Engineer: The target is DinB, a damage-inducible protein from Actinomycetota, or possibly one domain of it. Its sequence is MCYTTRVTISIQHALRHLDWAEQKFFALLEAMPEQYLASHYGNPEWPVAVIAQHIVSGAGWYEFCLTGVFPEEPVVPTSSADFGTLRNDLAKRNAVLHAQADLEDELLTVSYEDDEFTVWRSILLSQAVQHSVEHRAQIACALEANGYQEIDLEELDAWAFARATGL

The starting design, a 68-residue minibinder, is MRDDFREAVARFLVPQFKRRLERARENGSGDGSENARRLIIFEFRFDMFFFGFSKEEIREVVDRVLSS

Structure prediction before any mutation:
Amino acid sequence: MCYTTRVTISIQHALRHLDWAEQKFFALLEAMPEQYLASHYGNPEWPVAVIAQHIVSGAGWYEFCLTGVFPEEPVVPTSSADFGTLRNDLAKRNAVLHAQADLEDELLTVSYEDDEFTVWRSILLSQAVQHSVEHRAQIACALEANGYQEIDLEELDAWAFARATGL
Amino acid sequence: MRDDFREAVARFLVPQFKRRLERARENGSGDGSENARRLIIFEFRFDMFFFGFSKEEIREVVDRVLSS
């Protein structure tokens, strides 16, 4: 018998922050003048529109690894409304991540075509957070380099989330 | 236009894939190292698929890289 009550830190606040930050970030992209969709920094094959689509495709990949449900291909934005579509897609995929965080950790076997690998549920959830953060920063940098400075990542960080939600 | 975009994406993704495979090989051998290698392959295939590459195109690239 355990002589102390085990207290563990849940990933739930990190996933709630992720969802909150992504919703605000994509709403900011939806408000962005469309001339900035092609903005890039250091790699012209990775404009903001493509990176935004990639954030959603990554979320779909983690959903597939966790559930076996193969995701639909997200749109590459060509208009402001397409960022709204991506935002709704993210909300759906992030709801799956939240449900997964309520489960016991487990070493999952993921099979795709002729290959398989193993990965912990907790690692997939952590990667879902990291992938989004990295690419949102990439977008913000590309926009700033191209003269659009209206996205302030400090208003989306964990401190801002805690203040906004009373945590 | 789509073909030009896909080739540009491949020019950036393929070298990254090769570097990740080399690092996984250099970190040792065994079951953990092989699982890491398989994960790198799955991530690459997923990226290529979502950028519009066919399964046949992806298989050919993967086979070429793994046989080199």
């Amino acid at each position: 018998m355990c002589y102390t009550t085990r207290v563990t830190i849940s990933i739930q606040h990190a996933l709630r922050h992720l969802d909150w930050a992504e919703q605000k970030f994509f709403a900011l992209l939806e408000a962005m003048p469309e001339q900035y969709l092609a903005s890039h920094y250091g790699n012209p094959e990775w404009p903001v529109a493509v990176i935004a689509q990639h954030i959603v495709s990554g979320a779909g990949w983690y959903e597939f690894c966790l559930t076996g449900v193969f995701p639909e291909e997200p749109v590459v934005p060509t208009s402001s409304a397409d960022f709204g579509t991506l935002r709704n897609d993210l909300a759906k995929r992030n709801a799956v991540l939240h449900a997964q965080a309520d489960l016991e950790d487990e070493l999952l076997t993921v099979s795709y075509e002729d290959d398989e690998f193993t990965v912990w549920r907790s690692i997939l959830l952590s990667q879902a957070v990291q992938h989004s953060v990295e690419h949102r920063a990439q977008i913000a940098c590309a926009l700033e380099a191209n003269g659009y400075q209206e996205i302030d990542l400090e208003e989306l960080d964990a401190w801002a989330f805690a203040r906004a939600t009373g945590l | 236009m789509r073909d030009d975009f896909r080739e540009a994406v491949a020019r950036f993704l393929v070298p990254q894939f090769k570097r990740r495979l080399e690092r996984a090989r250099e970190n040792g051998s065994g079951d953990g190292s092989e699982n890491a290698r398989r994960l790198i392959i799955f991530e690459f295939r997923f990226d290529m698929f979502f950028f519009g590459f066919s399964k046949e195109e992806i298989r050919e690239v993967v086979d070429r890289v793994l046989s080199s």

What does the site look like?

Analyst: It spans the target's helical stretch from Val50 to Phe64, the flanking loops, and a strand region from Tyr112 to Thr118, mixing aromatic and acidic side chains. Every structure and binding effect here is computed, not measured.

Engineer: The start is our baseline. Does binding drop with F12M, F50I and R59Y, in the binder's first, second and third helices respectively?

Analyst: Yes, predicted binding drops. Neither the start nor this mutant is placed reliably on the target, so contacts can't explain it.

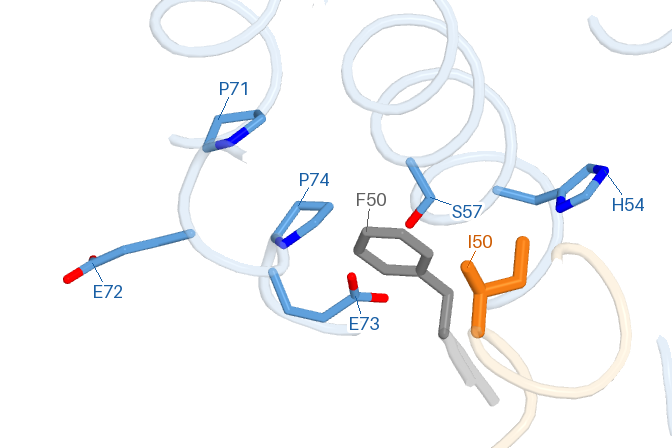
F50I near the target's His54, Ser57 and Pro71, with the old side chain gray, the new one orange and target residues blue. Only one of the repeated predictions is pictured each time, with dashes for its possible hydrogen bonds; a bond that most other predictions lack is treated as absent in the text.

Engineer: Are R38T and L39N, in the second helix, worth pursuing?

Analyst: No, modelled binding is worse. A positive charge and a hydrophobic side chain give way to small polar ones, and the placement stays uncertain.

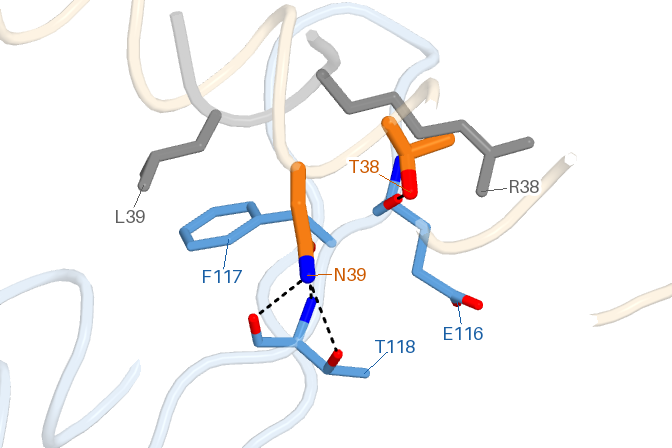
R38T and L39N near the target's Glu116, Phe117 and Thr118.

Engineer: Gain, loss or neutral for F5P in the first helix, with L39V and F51D in the second?

Analyst: A predicted loss. Proline can disrupt a helix, and aspartate swaps a ring for a charge, but there is no dependable interface to inspect.

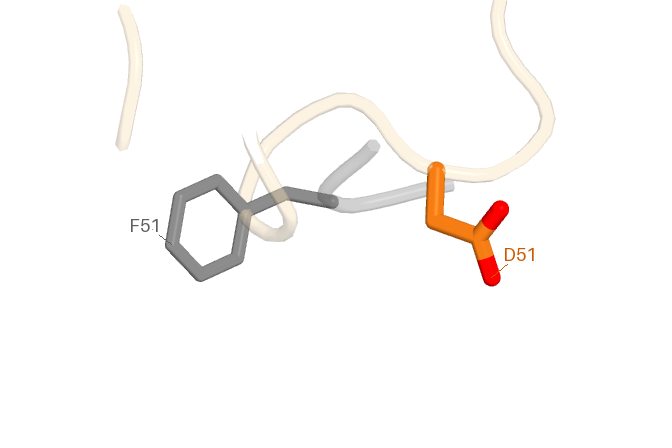
F51D, with the old binder laid onto the new pose and no target residue close enough to draw.

Engineer: Are L39F and F50K tolerated?

Analyst: No, computed affinity falls. The second helix gains one aromatic ring and trades another for a charge, without settling on the target.

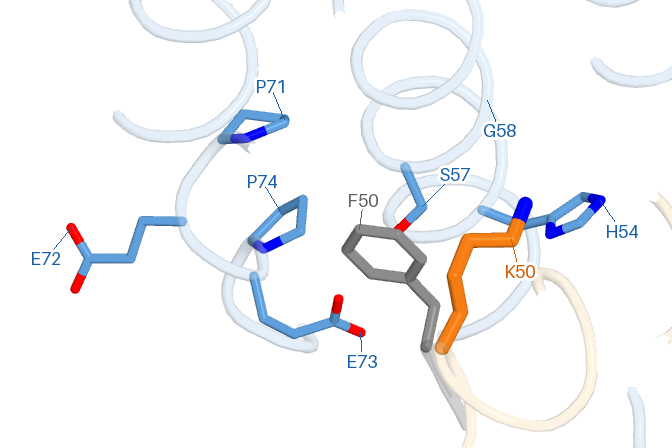
F50K near the target's His54, Ser57 and Glu73.

Engineer: Does binding drop with F42V and F46T in the second helix, plus R59N?

Analyst: Yes, it is expected to. Removing two rings may cost useful hydrophobic surface, though the docking is too doubtful to confirm that.

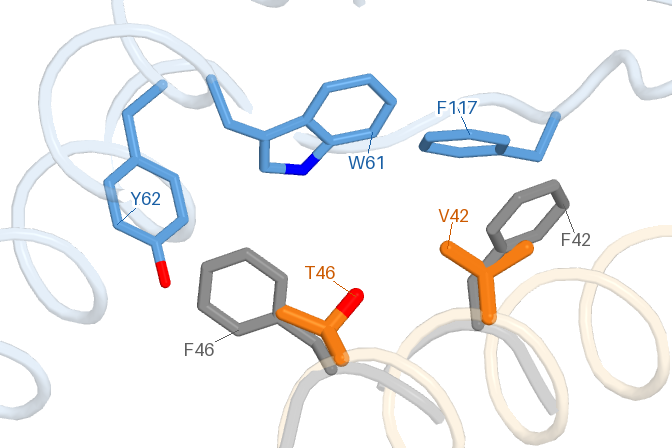
F42V and F46T near the target's Trp61, Tyr62 and Phe117, with the old binder laid onto the new pose.

Engineer: Is N35E with F42I, both in the second helix, worth pursuing?

Analyst: No, it is predicted to bind worse. It adds an acid and removes a ring, and no trustworthy contacts separate their effects.

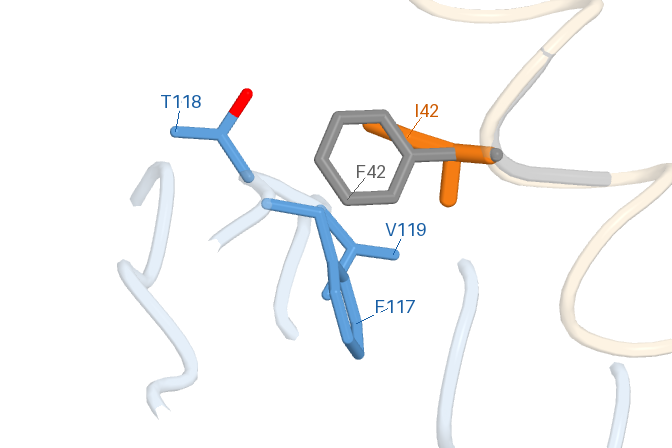
F42I near the target's Phe117, Thr118 and Val119, with the old binder laid onto the new pose.

Engineer: How would you label D47T with F49V, further along that helix?

Analyst: Roughly neutral in the prediction. Losing an acid and a ring leaves the placement unresolved, and the baseline stays.

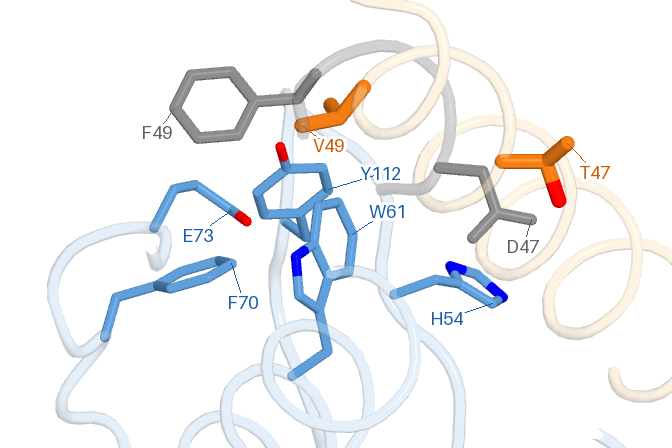
F49V and D47T near the target's His54, Trp61 and Phe70.

Engineer: Are N35L and F49I tolerated?

Analyst: No, modelled affinity is lost. Both positions become aliphatic, again with no credible binding mode to interpret.

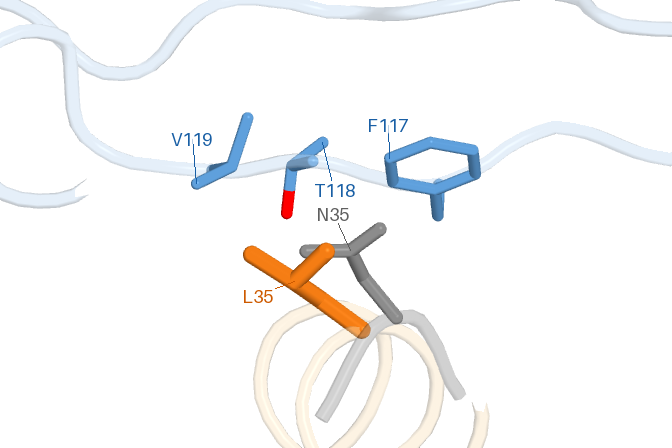
N35L near the target's Phe117, Thr118 and Val119, with the old binder laid onto the new pose.

Engineer: Does binding drop with N35D and R45G, also in the second helix?

Analyst: Yes, predicted binding drops. The binder becomes more negative beside an acidic site, and glycine can loosen a helix. Without a firm placement, both explanations are guesses.

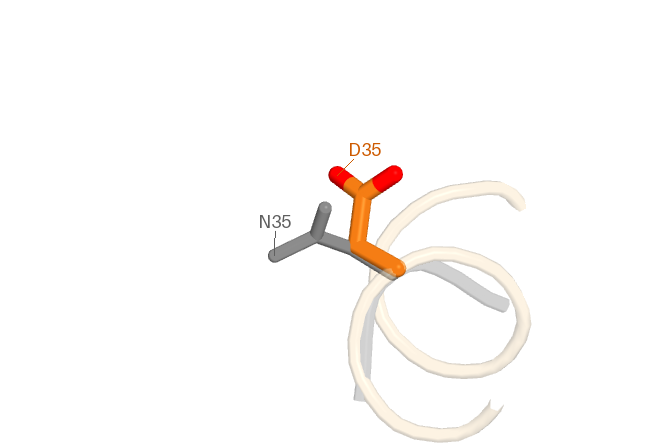
N35D, with the old binder laid onto the new pose and no target residue within drawing range.

Engineer: Is E43H with F50M, on that same helix, worth pursuing?

Analyst: Yes, it is predicted to bind better and becomes the baseline. A well-defined complex now appears. The binder's His43 rests against the target's Trp61. Its Met50 lies along the target's Ser57, Phe70, Pro71 and Glu73, and hydrogen-bonds through its backbone to Gln53. Histidine may suit tryptophan better than an acid does, and flexible methionine may follow the surface better than a ring, but the credit can't be divided.

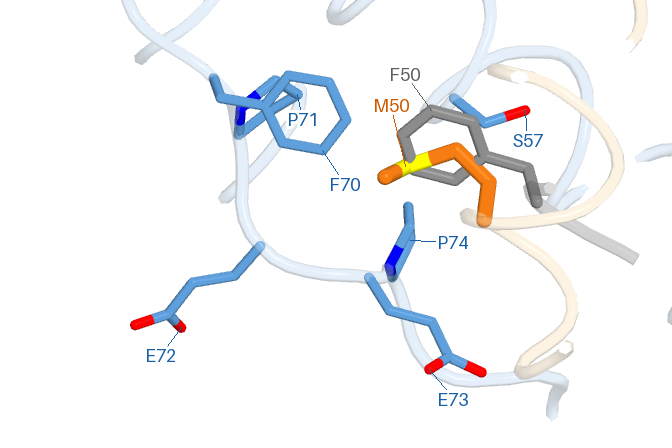
F50M near the target's Ser57, Phe70, Pro71 and Glu73.

Engineer: On that baseline, gain, loss or neutral for F12L and N35V?

Analyst: A large predicted loss. In the baseline, the binder's Phe12 meets the target's Trp46, while its Asn35 lies against Phe117 and hydrogen-bonds to Thr118, including its backbone. Leucine lacks the ring, valine's side chain can't hydrogen-bond, and the placement becomes unreliable. Either mutation could be responsible.

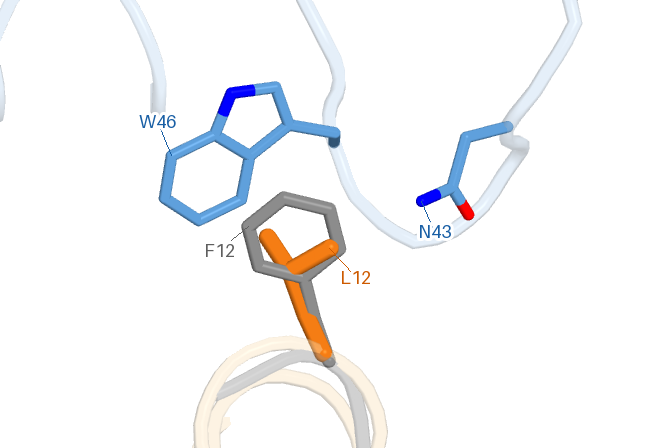
F12L near the target's Asn43 and Trp46, with the mutant laid onto the earlier design's pose.

Engineer: Are M1N, at the binder's tip, and H43Y tolerated?

Analyst: No, computed affinity falls, and the docking turns uncertain. The binder's Met1 has no lasting target contact, so I suspect tyrosine is too bulky for His43's place beside the target's Trp61, though this pair can't establish that.

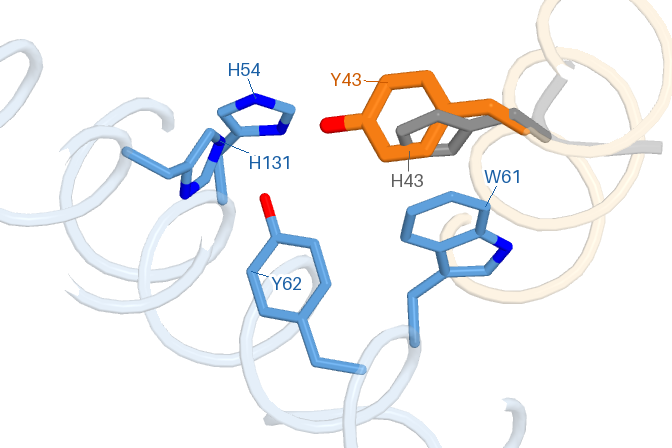
H43Y near the target's His54, Trp61 and Tyr62.

Engineer: Does binding drop with F5M alone?

Analyst: No, predicted binding climbs, and this becomes the baseline. The binder's Phe5 presses against the target's Val50 and Val76, whereas methionine only grazes them. Meanwhile the binder's Leu39 reaches the target's Val119. The slimmer side chain may let the binder seat better, but the local contacts alone don't explain the gain.

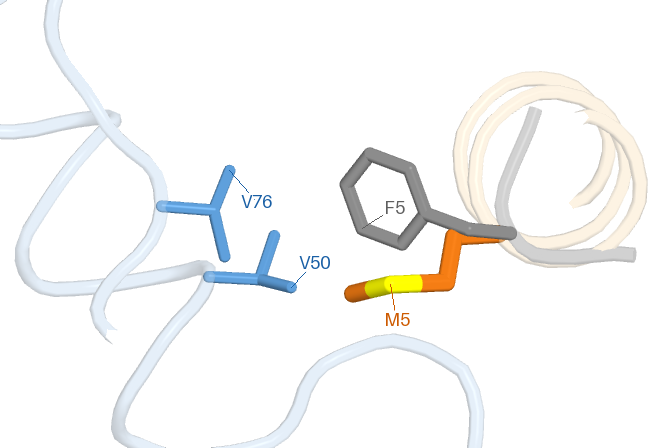
F5M near the target's Val50 and Val76.

Engineer: Is L39P with D47E worth pursuing?

Analyst: No, it is expected to bind far worse, and the placement is no longer dependable. The binder's Leu39 covers the target's Phe117 and Val119 in the baseline, while its Asp47 only brushes His54. Proline distorting the second helix is the likelier cause.

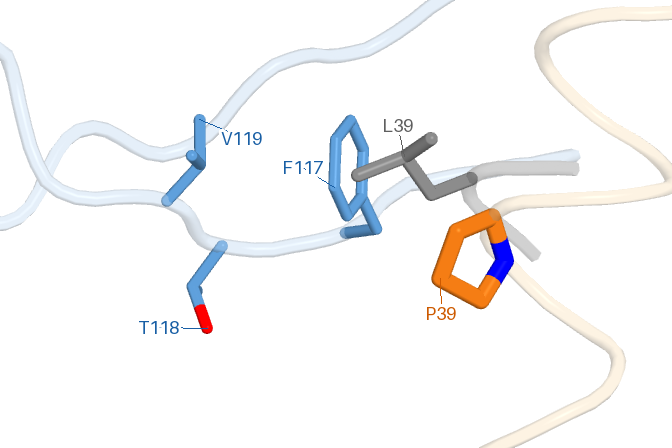
L39P near the target's Phe117, Thr118 and Val119.

Engineer: How would you label R45M with M50Q?

Analyst: About neutral as modelled, so the baseline stays. The binder's Arg45 forms salt bridges with the target's Glu113 and Asp115, whereas methionine merely skims Tyr112. The binder's Arg38 takes up Asp115 instead. Its Gln50 keeps the target's Gln53 and Ser57, trades Phe70 for Pro74, and hydrogen-bonds to Arg93 and the Pro71 backbone. These polar gains may offset the losses.

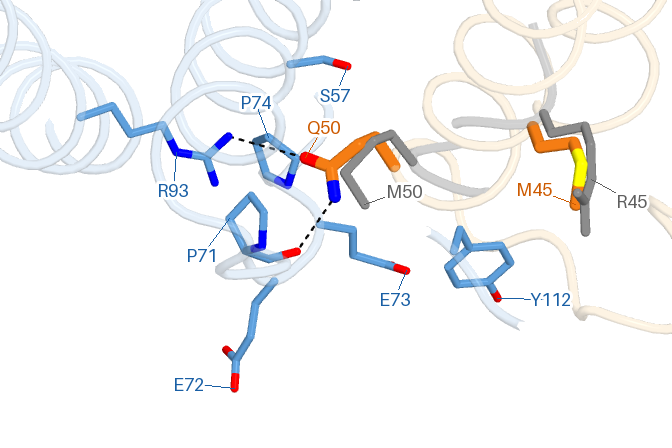
M50Q and R45M near the target's Ser57, Pro71, Arg93 and Tyr112.

Engineer: Is H43I tolerated by itself?

Analyst: No, predicted affinity falls. Like histidine, isoleucine contacts the target's Trp61. The binder's Leu39 shifts from Val119 to Trp61, and its Met50 picks up Glu73. Given the tyrosine mutant too, I infer that a compact polar ring suits this spot, and that hydrophobic contact isn't enough.

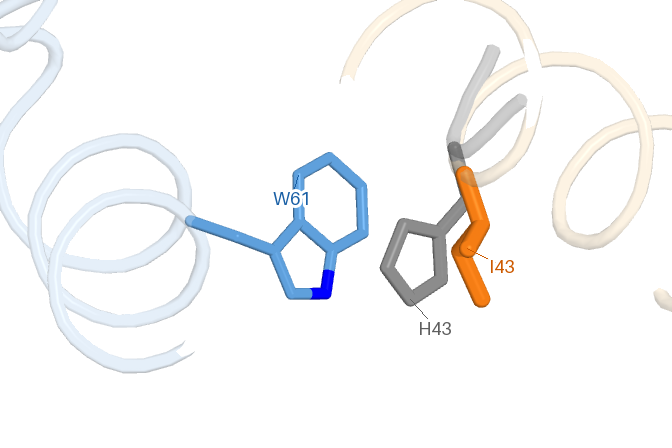
H43I beside the target's Trp61.

Engineer: Does binding drop with A8K, in the first helix, and L39M?

Analyst: No, computed binding climbs, making this the baseline. The binder's Lys8 contacts the target's Glu45, as alanine does, while its Arg11 loses that contact. Its Met39 keeps the target's Phe117 but lets go of Val119, and its Arg38 gains Glu116. A positive charge near Glu45 may help, though no lysine salt bridge appears and neither mutation is isolated.

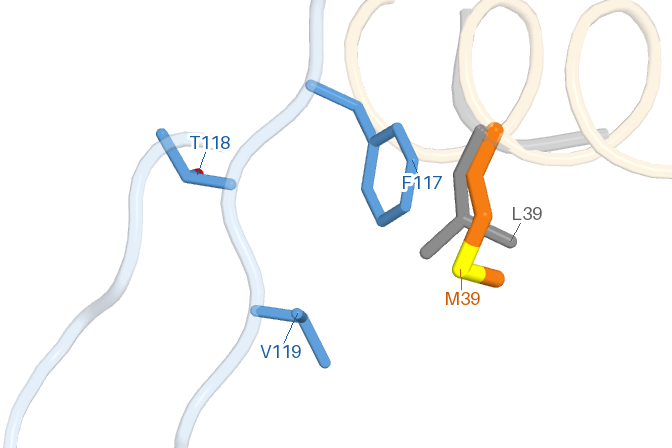
L39M near the target's Phe117, Thr118 and Val119.

Engineer: Are F42I, R45K and F49K worth pursuing together?

Analyst: Yes, predicted binding is better, and all are carried forward. The binder's Ile42 keeps the target's Trp61, Tyr112, Asp115 and Phe117, gives up Phe64, Val110 and Ser111, and adds Glu116. Its Lys45 leans on Tyr112 and pairs with Glu113, where arginine pairs with Asp115. Its Lys49 retains phenylalanine's contact with Phe70.

Elsewhere, the binder's Arg38 bridges to Asp115 and its Phe46 reaches Phe64, while Asn35 loosens against Thr118 and Met50 leaves Glu72. A smaller residue at 42 may make room for its neighbours. F42I is also in an earlier losing mutant, so context may matter.

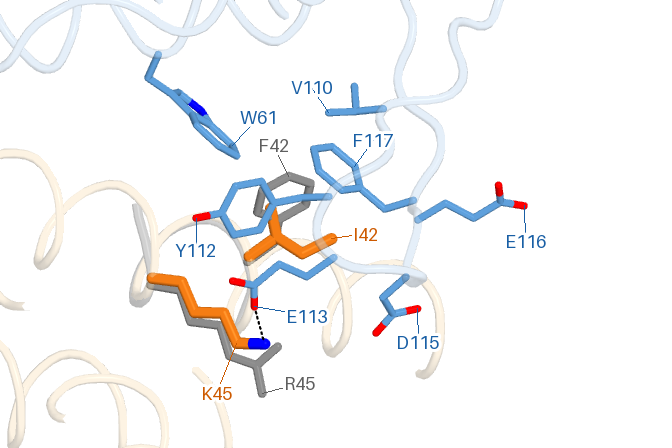
F42I and R45K near the target's Trp61, Tyr112, Glu113, Asp115 and Phe117.

Engineer: Which design is best overall?

Analyst: That last mutant, with a confidently modelled interface and far better predicted binding than the start. It carries F5M, A8K, L39M, F42I, E43H, R45K, F49K and F50M: MRDDMREKVARFLVPQFKRRLERARENGSGDGSENARRMIIIHFKFDMKMFGFSKEEIREVVDRVLSS

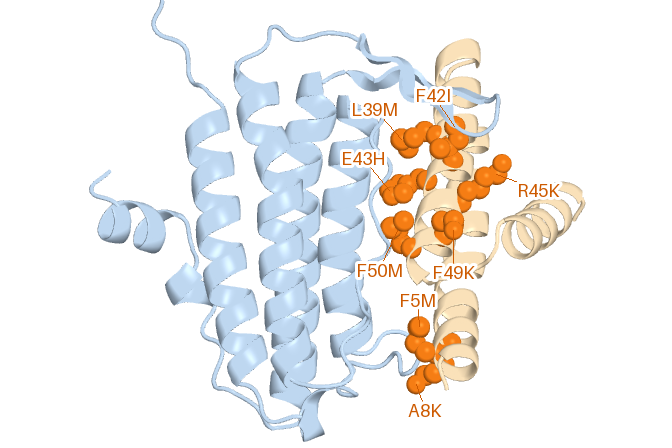
The final complex, with the target pale blue, the binder pale orange and side chains that differ from the start as orange spheres.

Engineer: So what does this target want from a binder?

Analyst: The predictions favor a second helix with a largely hydrophobic face. The binder's Met39, Ile42 and Phe46 cover the target's aromatic residues, including Trp61, Phe64 and Phe117, with His43 also against Trp61. A long, flexible, uncharged side chain suits position 50, and Phe51 meets the target's Val50 and Val76.

At the edges, they favor positive residues at binder positions 11, 38 and 45, facing the target's Glu45, Asp115 and Glu113, and Asn35 for hydrogen bonds to Thr118. The first helix offers Phe12 to the target's Trp46, and does better with methionine than phenylalanine at 5.

They disfavor isoleucine at 43. Tyrosine there, proline at 39, and replacing Phe12 or Asn35 also look risky, although that evidence comes only from combined mutations.